The target is a DUF4783 domain-containing protein from Ignavibacteriota.

Target sequence: MNKIFYIIFFAFSLSFTFAQSSKFSNQTKVTVESNQQESIFKEIELGIKEGNVEIISKYFGQQTYFSFSNGINGYYSSNQAFYVLEDFFKIYKVTSFKFEHIKNDKLNSYATGKYNYDNKGQRSTAQVYISIKKVGPNWIITQFTIN

Starting binder: SDEELIAGARREVDRYYELSEEAAAAGLERLAHPFGYATFMLEVAVDEDKPDAARAQHWLNIGDELLRIADAAPELSSEELQERIAEVRRKYGQ

In silico complex, binder last:
């Protein structure tokens, strides 16, 4: 599928240079900044495990992309994101959660894990995916997907 | 073969991350986010320790559909772009 290179490359001419060229492994850069991203994902993990949006919400930016299996799909302000996620946790009550895969890059980090939950007495599982992005000195959640 | 699929997918992952960041930088965030998700899940599926060809094919199919939408994006309104992305999500149970 080579057609995308022409379109993305052409659209790319509308953008100036950016840090996307950092394609090397994050292993040597992980010692200090991995402590930040690891701590952030551990806090998000705790928030999910407890159904406690307050722990997670300090990482909401101006807007967050949510895509949930219940039909929620769109961009939400930090206040909207709080209530959307709070309502989700109340309806789909977590029974266990842990991140299984984490990838830490210089400016972006990603994590996924299985969200085990109860809905009206029926046990089920969904896949959680969360991306965070460095904005200045801070990391914010850019995408929160539950499928 | 499964081995060829996994090997091909591994070669594509770095390129997919670059495309996702390029789409975001070009202001196509509504496309970049679902594509970034598909890219990460593809990388998980081709993990060297436990590769999963069926899952890799699933995420490659989603990624391919999103790339076709990206190819058309300069000619689409925001509403048309979102509807095409929603169609991919419905087709693949996302």

All structures and binding outcomes here are predictions from a modelled interface, not measurements.

The first design carries S20R, in the binder's first helix, where Ser20 has no lasting contact with the target. With this mutation, predicted affinity rises sharply. Arg20 lies against target Tyr110 and hydrogen-bonds to it, and the binder shifts so that its His33 gains packing and hydrogen bonds with target Gln143. The long arginine probably spans a gap that serine cannot. S20R is carried forward.

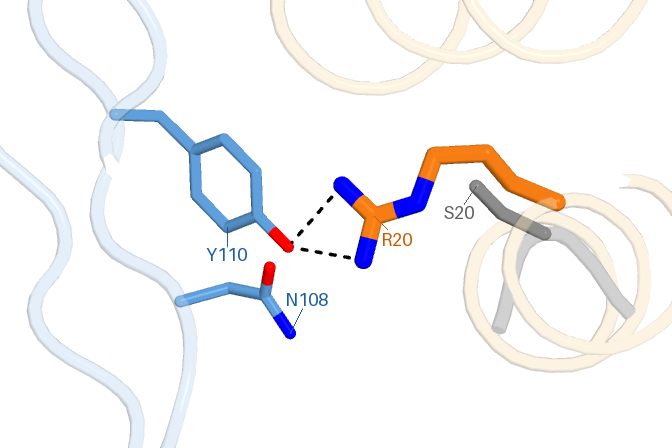
S20R beside target Asn108 and Tyr110, with the old side chain in gray, the new one in orange and target residues in blue. The close-ups each come from a single predicted structure, whose polar contacts are dashed; a bond that most other predictions lack is treated as absent in the text.

R20M exchanges that arginine, with its hold on target Tyr110, for methionine. The mutation is worth a look, because it hardly moves predicted binding. In the shifted pose, Met20 only grazes Tyr110, and binder His33 loses a hydrogen bond to target Gln143. Side-chain length may therefore matter more here than charge or these particular bonds. The best design so far keeps Arg20.

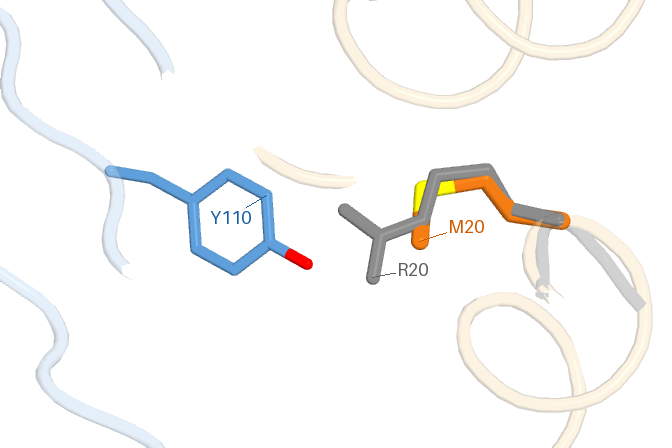
R20M near target Tyr110, with the old binder laid onto the new pose.

In the binder's second helix, P34L replaces a proline that lightly brushes target Gln143. Following this mutation, the complex shows impaired predicted binding. Leu34 finds no steady partner, and as the binder moves, its Tyr17 leaves target Lys103 and its Arg30 stops packing against target Tyr75. The larger side chain may disturb how the helix sits while adding no contact of its own. The mutation is dropped.

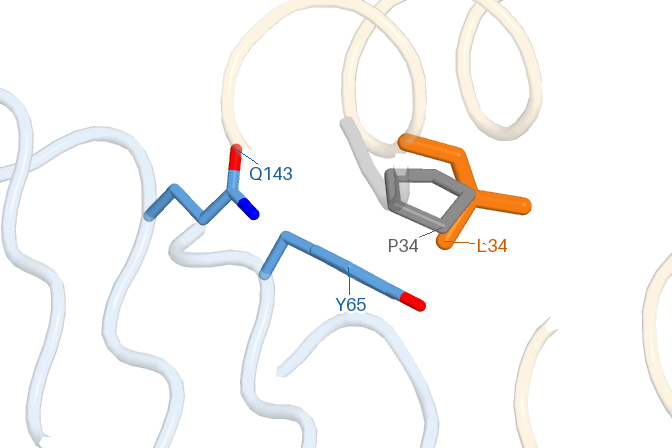
P34L with target Tyr65 and Gln143.

Binder Met41, on the same helix, rests against target Thr112 and Gln127. It is through M41L that the binder is next modified, and its predicted affinity falls steeply. The model gives no reliable placement from which to read new contacts. Both residues are hydrophobic, so shape is the likely cause: slender, flexible methionine may fit where branched leucine cannot. Met41 stays.

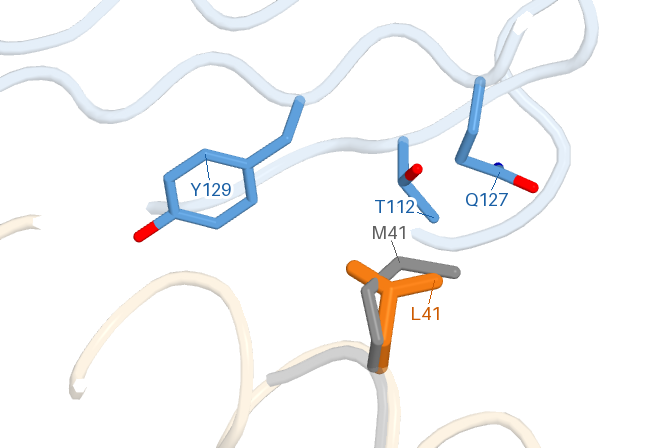
M41L with target Thr112, Gln127 and Tyr129.

R55E and D71T arrive together in the binder's third helix, where neither Arg55 nor Asp71 steadily touches the target. The pair merits attention because it leaves predicted binding about the same. The pose shifts, but Glu55 and Thr71 also stay out of contact, which probably explains why the changes in charge are tolerated together. Neither is kept.

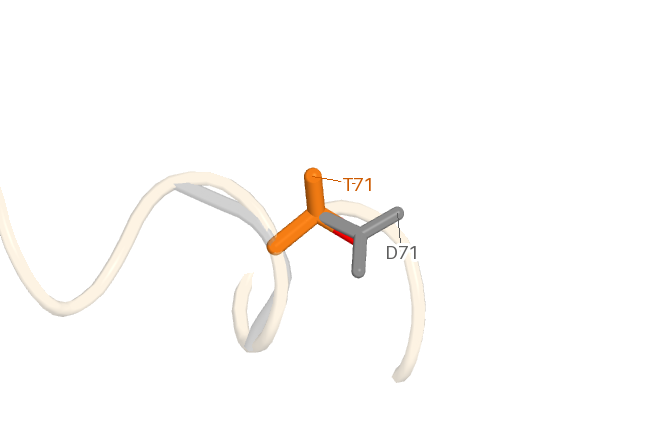
D71T, with the old binder laid onto the new pose and no target residue close enough to draw.

A73N changes another third-helix residue with no regular target contact. Following this mutation, the complex is predicted to bind less well. The binder shifts, and Asn73 likewise has no steady partner, so the contacts do not explain the loss. Asparagine suits a helix less well than alanine and might unsettle the binder's own fold. Ala73 is retained.

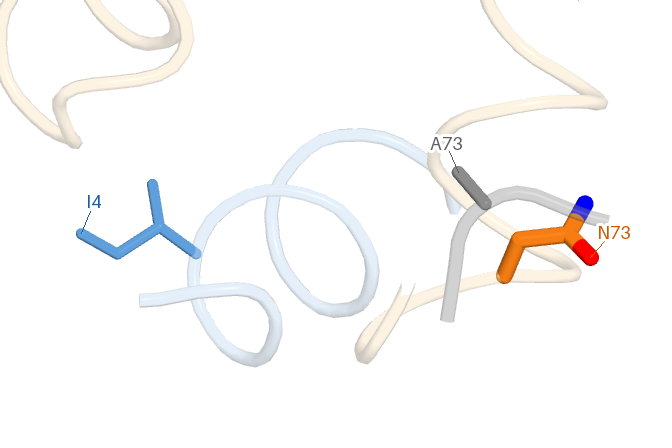
A73N with target Ile4.

The next design combines V44K and A73I. Binder Val44 sits against target His101, while Ala73 makes no steady contact. With these mutations, predicted affinity falls sharply, and the binder cannot be placed with confidence. A long, charged lysine may be a poor substitute for compact valine against the histidine ring, but isoleucine at position 73 could also contribute. Both are discarded.

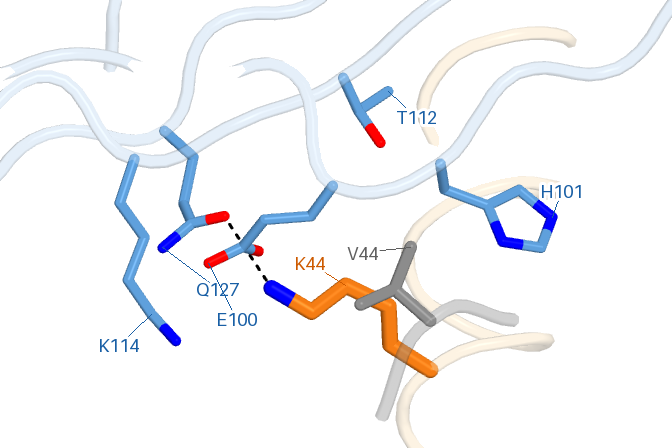
V44K with target Glu100, His101, Thr112, Lys114 and Gln127.

E48N alters a binder loop, where Glu48 hydrogen-bonds to target His101 in the best design so far. The mutation is worth a look, because it severely impairs predicted binding. No dependable pose emerges. Asparagine is shorter and uncharged, so it may fail to reach the histidine or may change the loop's shape. Glu48 remains.

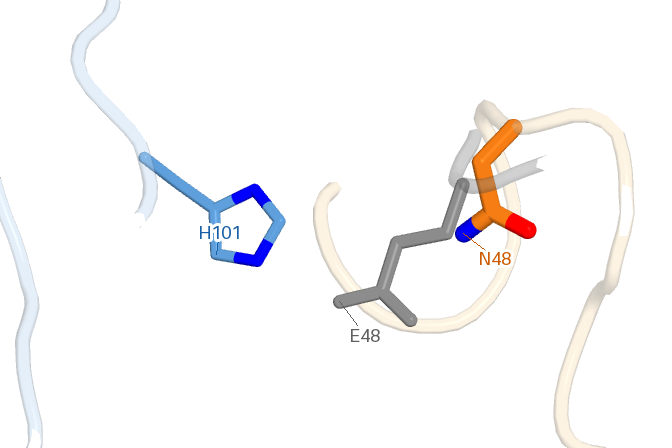
E48N near target His101, with the variant laid onto the earlier design's pose.

In the binder's fourth helix, R89L removes an arginine that hydrogen-bonds to target Tyr65. Following this mutation, the complex shows much weaker predicted binding. Leu89 merely skims target Tyr65, Ser67, Asn73 and Asn147. The pose also shifts, costing binder Arg30 its packing against target Tyr75 and binder Tyr37 its hydrogen bond to target Asn147. This polar patch seems to suit a long hydrogen-bond donor better than a shorter hydrocarbon. Arg89 is kept.

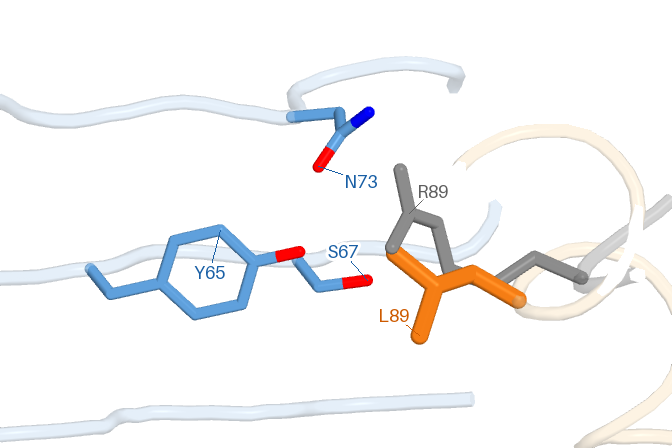
R89L with target Tyr65, Ser67 and Asn73, the old binder laid onto the new pose.

P34A and I85E are made together. Binder Pro34 has only a glancing contact with target Gln143, and Ile85, in the fourth helix, has no steady one. Through these mutations, predicted affinity rises. Neither new residue engages the target, but the binder resettles: its Phe40 and Glu43 meet target Phe24, its Tyr92 meets target Asn147, and its Tyr17 no longer packs against target Lys103.

Alanine may ease the helix without the bulk that leucine brought to position 34, although its effect cannot be separated from that of Glu85. Both mutations join S20R in the best design so far.

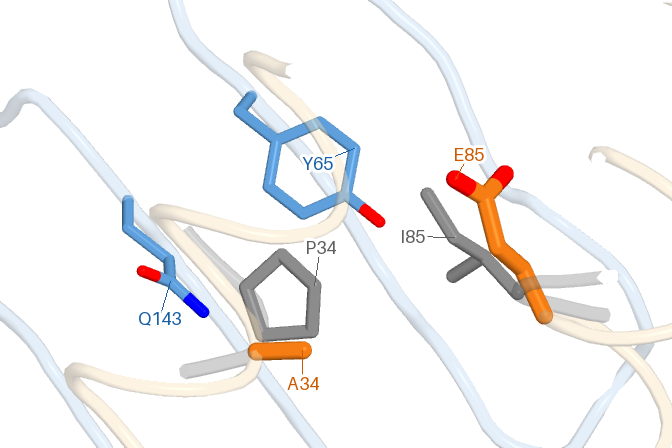
P34A and I85E with target Tyr65 and Gln143.

F40W and V44W enlarge neighbouring side chains on the binder's second helix. Phe40 nestles among target Phe24, His101, Lys103, Tyr110, Ala111, Thr112 and Tyr129, while Val44 touches target Phe24 and His101. The pair deserves a look, because it greatly impairs predicted binding. The model settles on no trustworthy pose. The tryptophans probably overfill a closely fitted surface, though either could be chiefly responsible. Neither is carried forward.

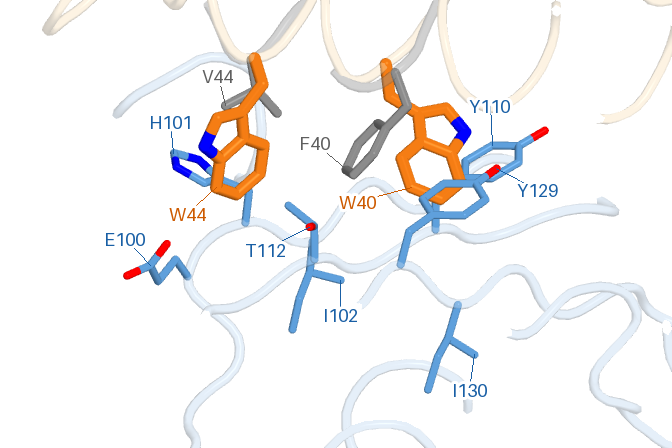
F40W and V44W with target residues including His101, Tyr110, Thr112 and Tyr129, the variant laid onto the earlier design's pose.

F35L replaces a phenylalanine of the binder's second helix that has no sustained target contact. Following this mutation, the complex shows improved predicted binding. Leu35 also stays out of contact, and binder His33 loses its hydrogen bond to target Tyr75, so the contacts do not account for the gain. Better packing within the binder is one possibility. F35L is added to the best design so far.

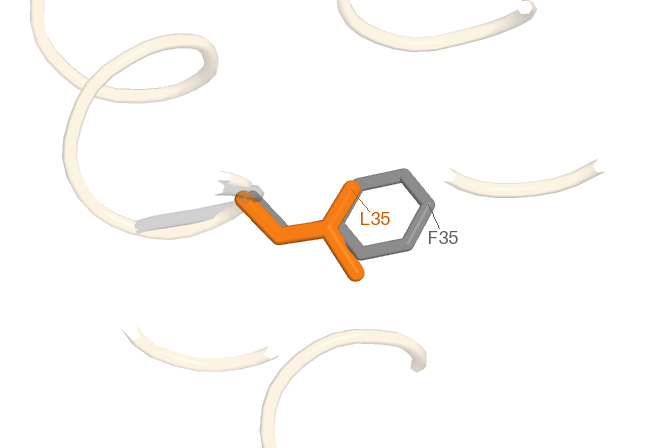
F35L, with no target residue close enough to draw.

Binder Tyr17, in the first helix, now only brushes target Lys103. It is through Y17F that its hydroxyl is removed, and predicted affinity falls. The pose shifts, leaving Phe17 in faint contact with target Lys103 and Tyr110. Such light contacts explain little, though the hydroxyl may suit a partly exposed position near a lysine. Tyr17 stays.

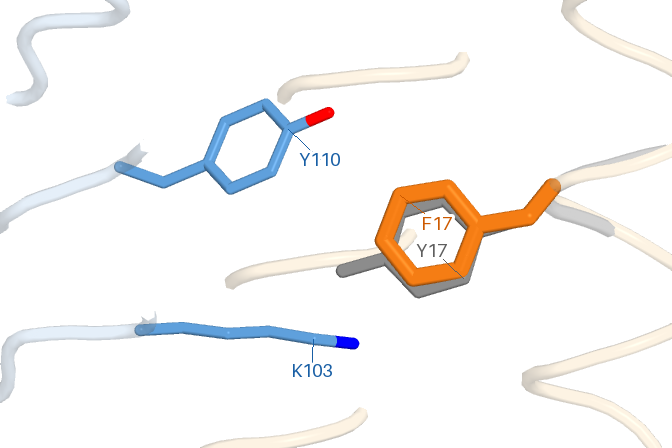
Y17F with target Lys103 and Tyr110.

V44Q changes only the binder valine that rests against target His101. The mutation is worth examining, because it strongly impairs predicted binding. Gln44 packs against target His101 and Thr112 and hydrogen-bonds to Gln127, and binder Tyr17 gains packing with target Lys103 and Tyr110. Yet in the shifted pose, binder Phe40 loses target Lys103, binder Met41 loses target Thr112, and the backbone hydrogen bond between binder Arg30 and target Tyr75 disappears. The longer, polar glutamine seems to win its contacts at the expense of more valuable ones. Val44 is retained.

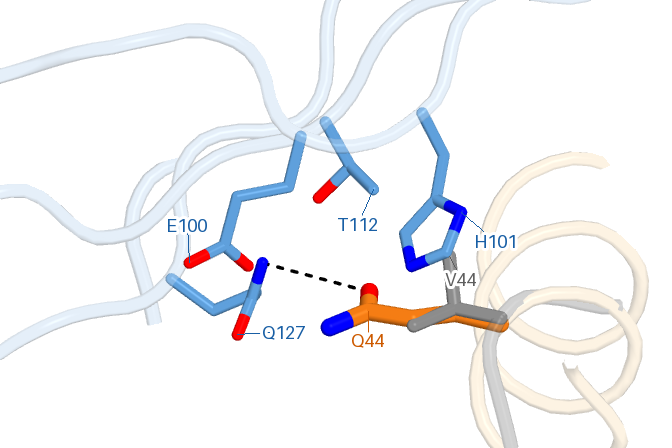
V44Q with target Glu100, His101, Thr112 and Gln127, the old binder laid onto the new pose.

R30E reverses the charge of binder Arg30, which lies against target Tyr75 and shares a backbone hydrogen bond with it. Following this mutation, the complex shows weaker predicted binding. Glu30 packs against target Tyr65 and Tyr75, but the pose shifts and the hydrogen bond is absent. Aromatic faces generally favor a cation over a carboxylate, which may explain the preference. The mutation is dropped.

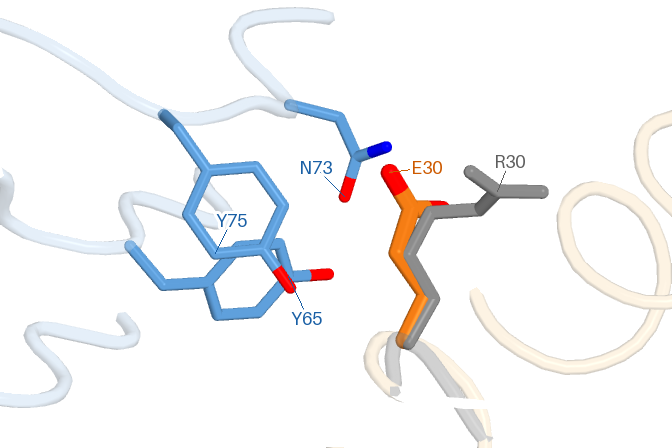
R30E with target Tyr65, Asn73 and Tyr75, the old binder laid onto the new pose.

The best design overall carries S20R, P34A, F35L and I85E. It has a confidently modelled interface and is predicted to bind far better than the starting binder.

Final sequence: SDEELIAGARREVDRYYELREEAAAAGLERLAHALGYATFMLEVAVDEDKPDAARAQHWLNIGDELLRIADAAPELSSEELQEREAEVRRKYGQ

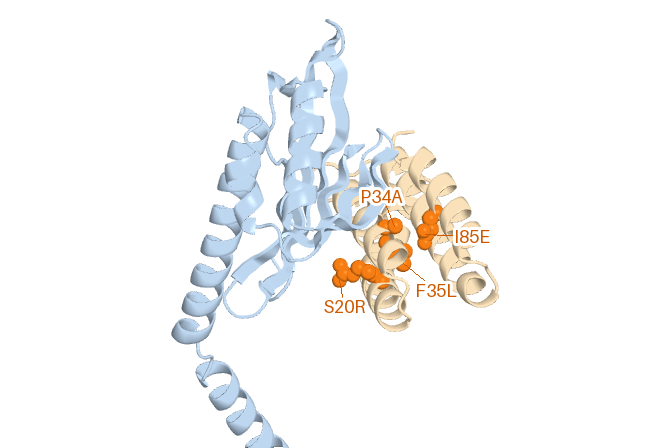
The whole final complex, with the target in pale blue, the binder in pale orange and the side chains that differ from the start as orange spheres.

The predictions favor a binder that lays its second helix across the target's strands. At one end, binder Phe40 fits among target His101, Tyr110, Thr112 and Tyr129, supported by a flexible methionine at 41 and a compact, nonpolar valine at 44. At the other, arginine at 30 is preferred to glutamate against target Tyr75. Binder His33 and Tyr37 hydrogen-bond to target Gln143 and Asn147, respectively, and binder Glu43 forms a salt bridge with target Lys103, though none of these binder residues is tested by mutation.

Around that helix, the predictions favor a long side chain at binder position 20, near target Tyr110, and the retention of Tyr17, Glu48 and Arg89. Away from direct contact, they favor Leu35, Ala73, and Ala34 together with Glu85. They disfavor leucine at 34, 41 or 89, asparagine at 48 or 73, and glutamine at 44, as well as the pairs V44K with A73I and F40W with V44W. On this surface, a new contact appears to help only when the close fit of binder residues 40, 41 and 44 is preserved.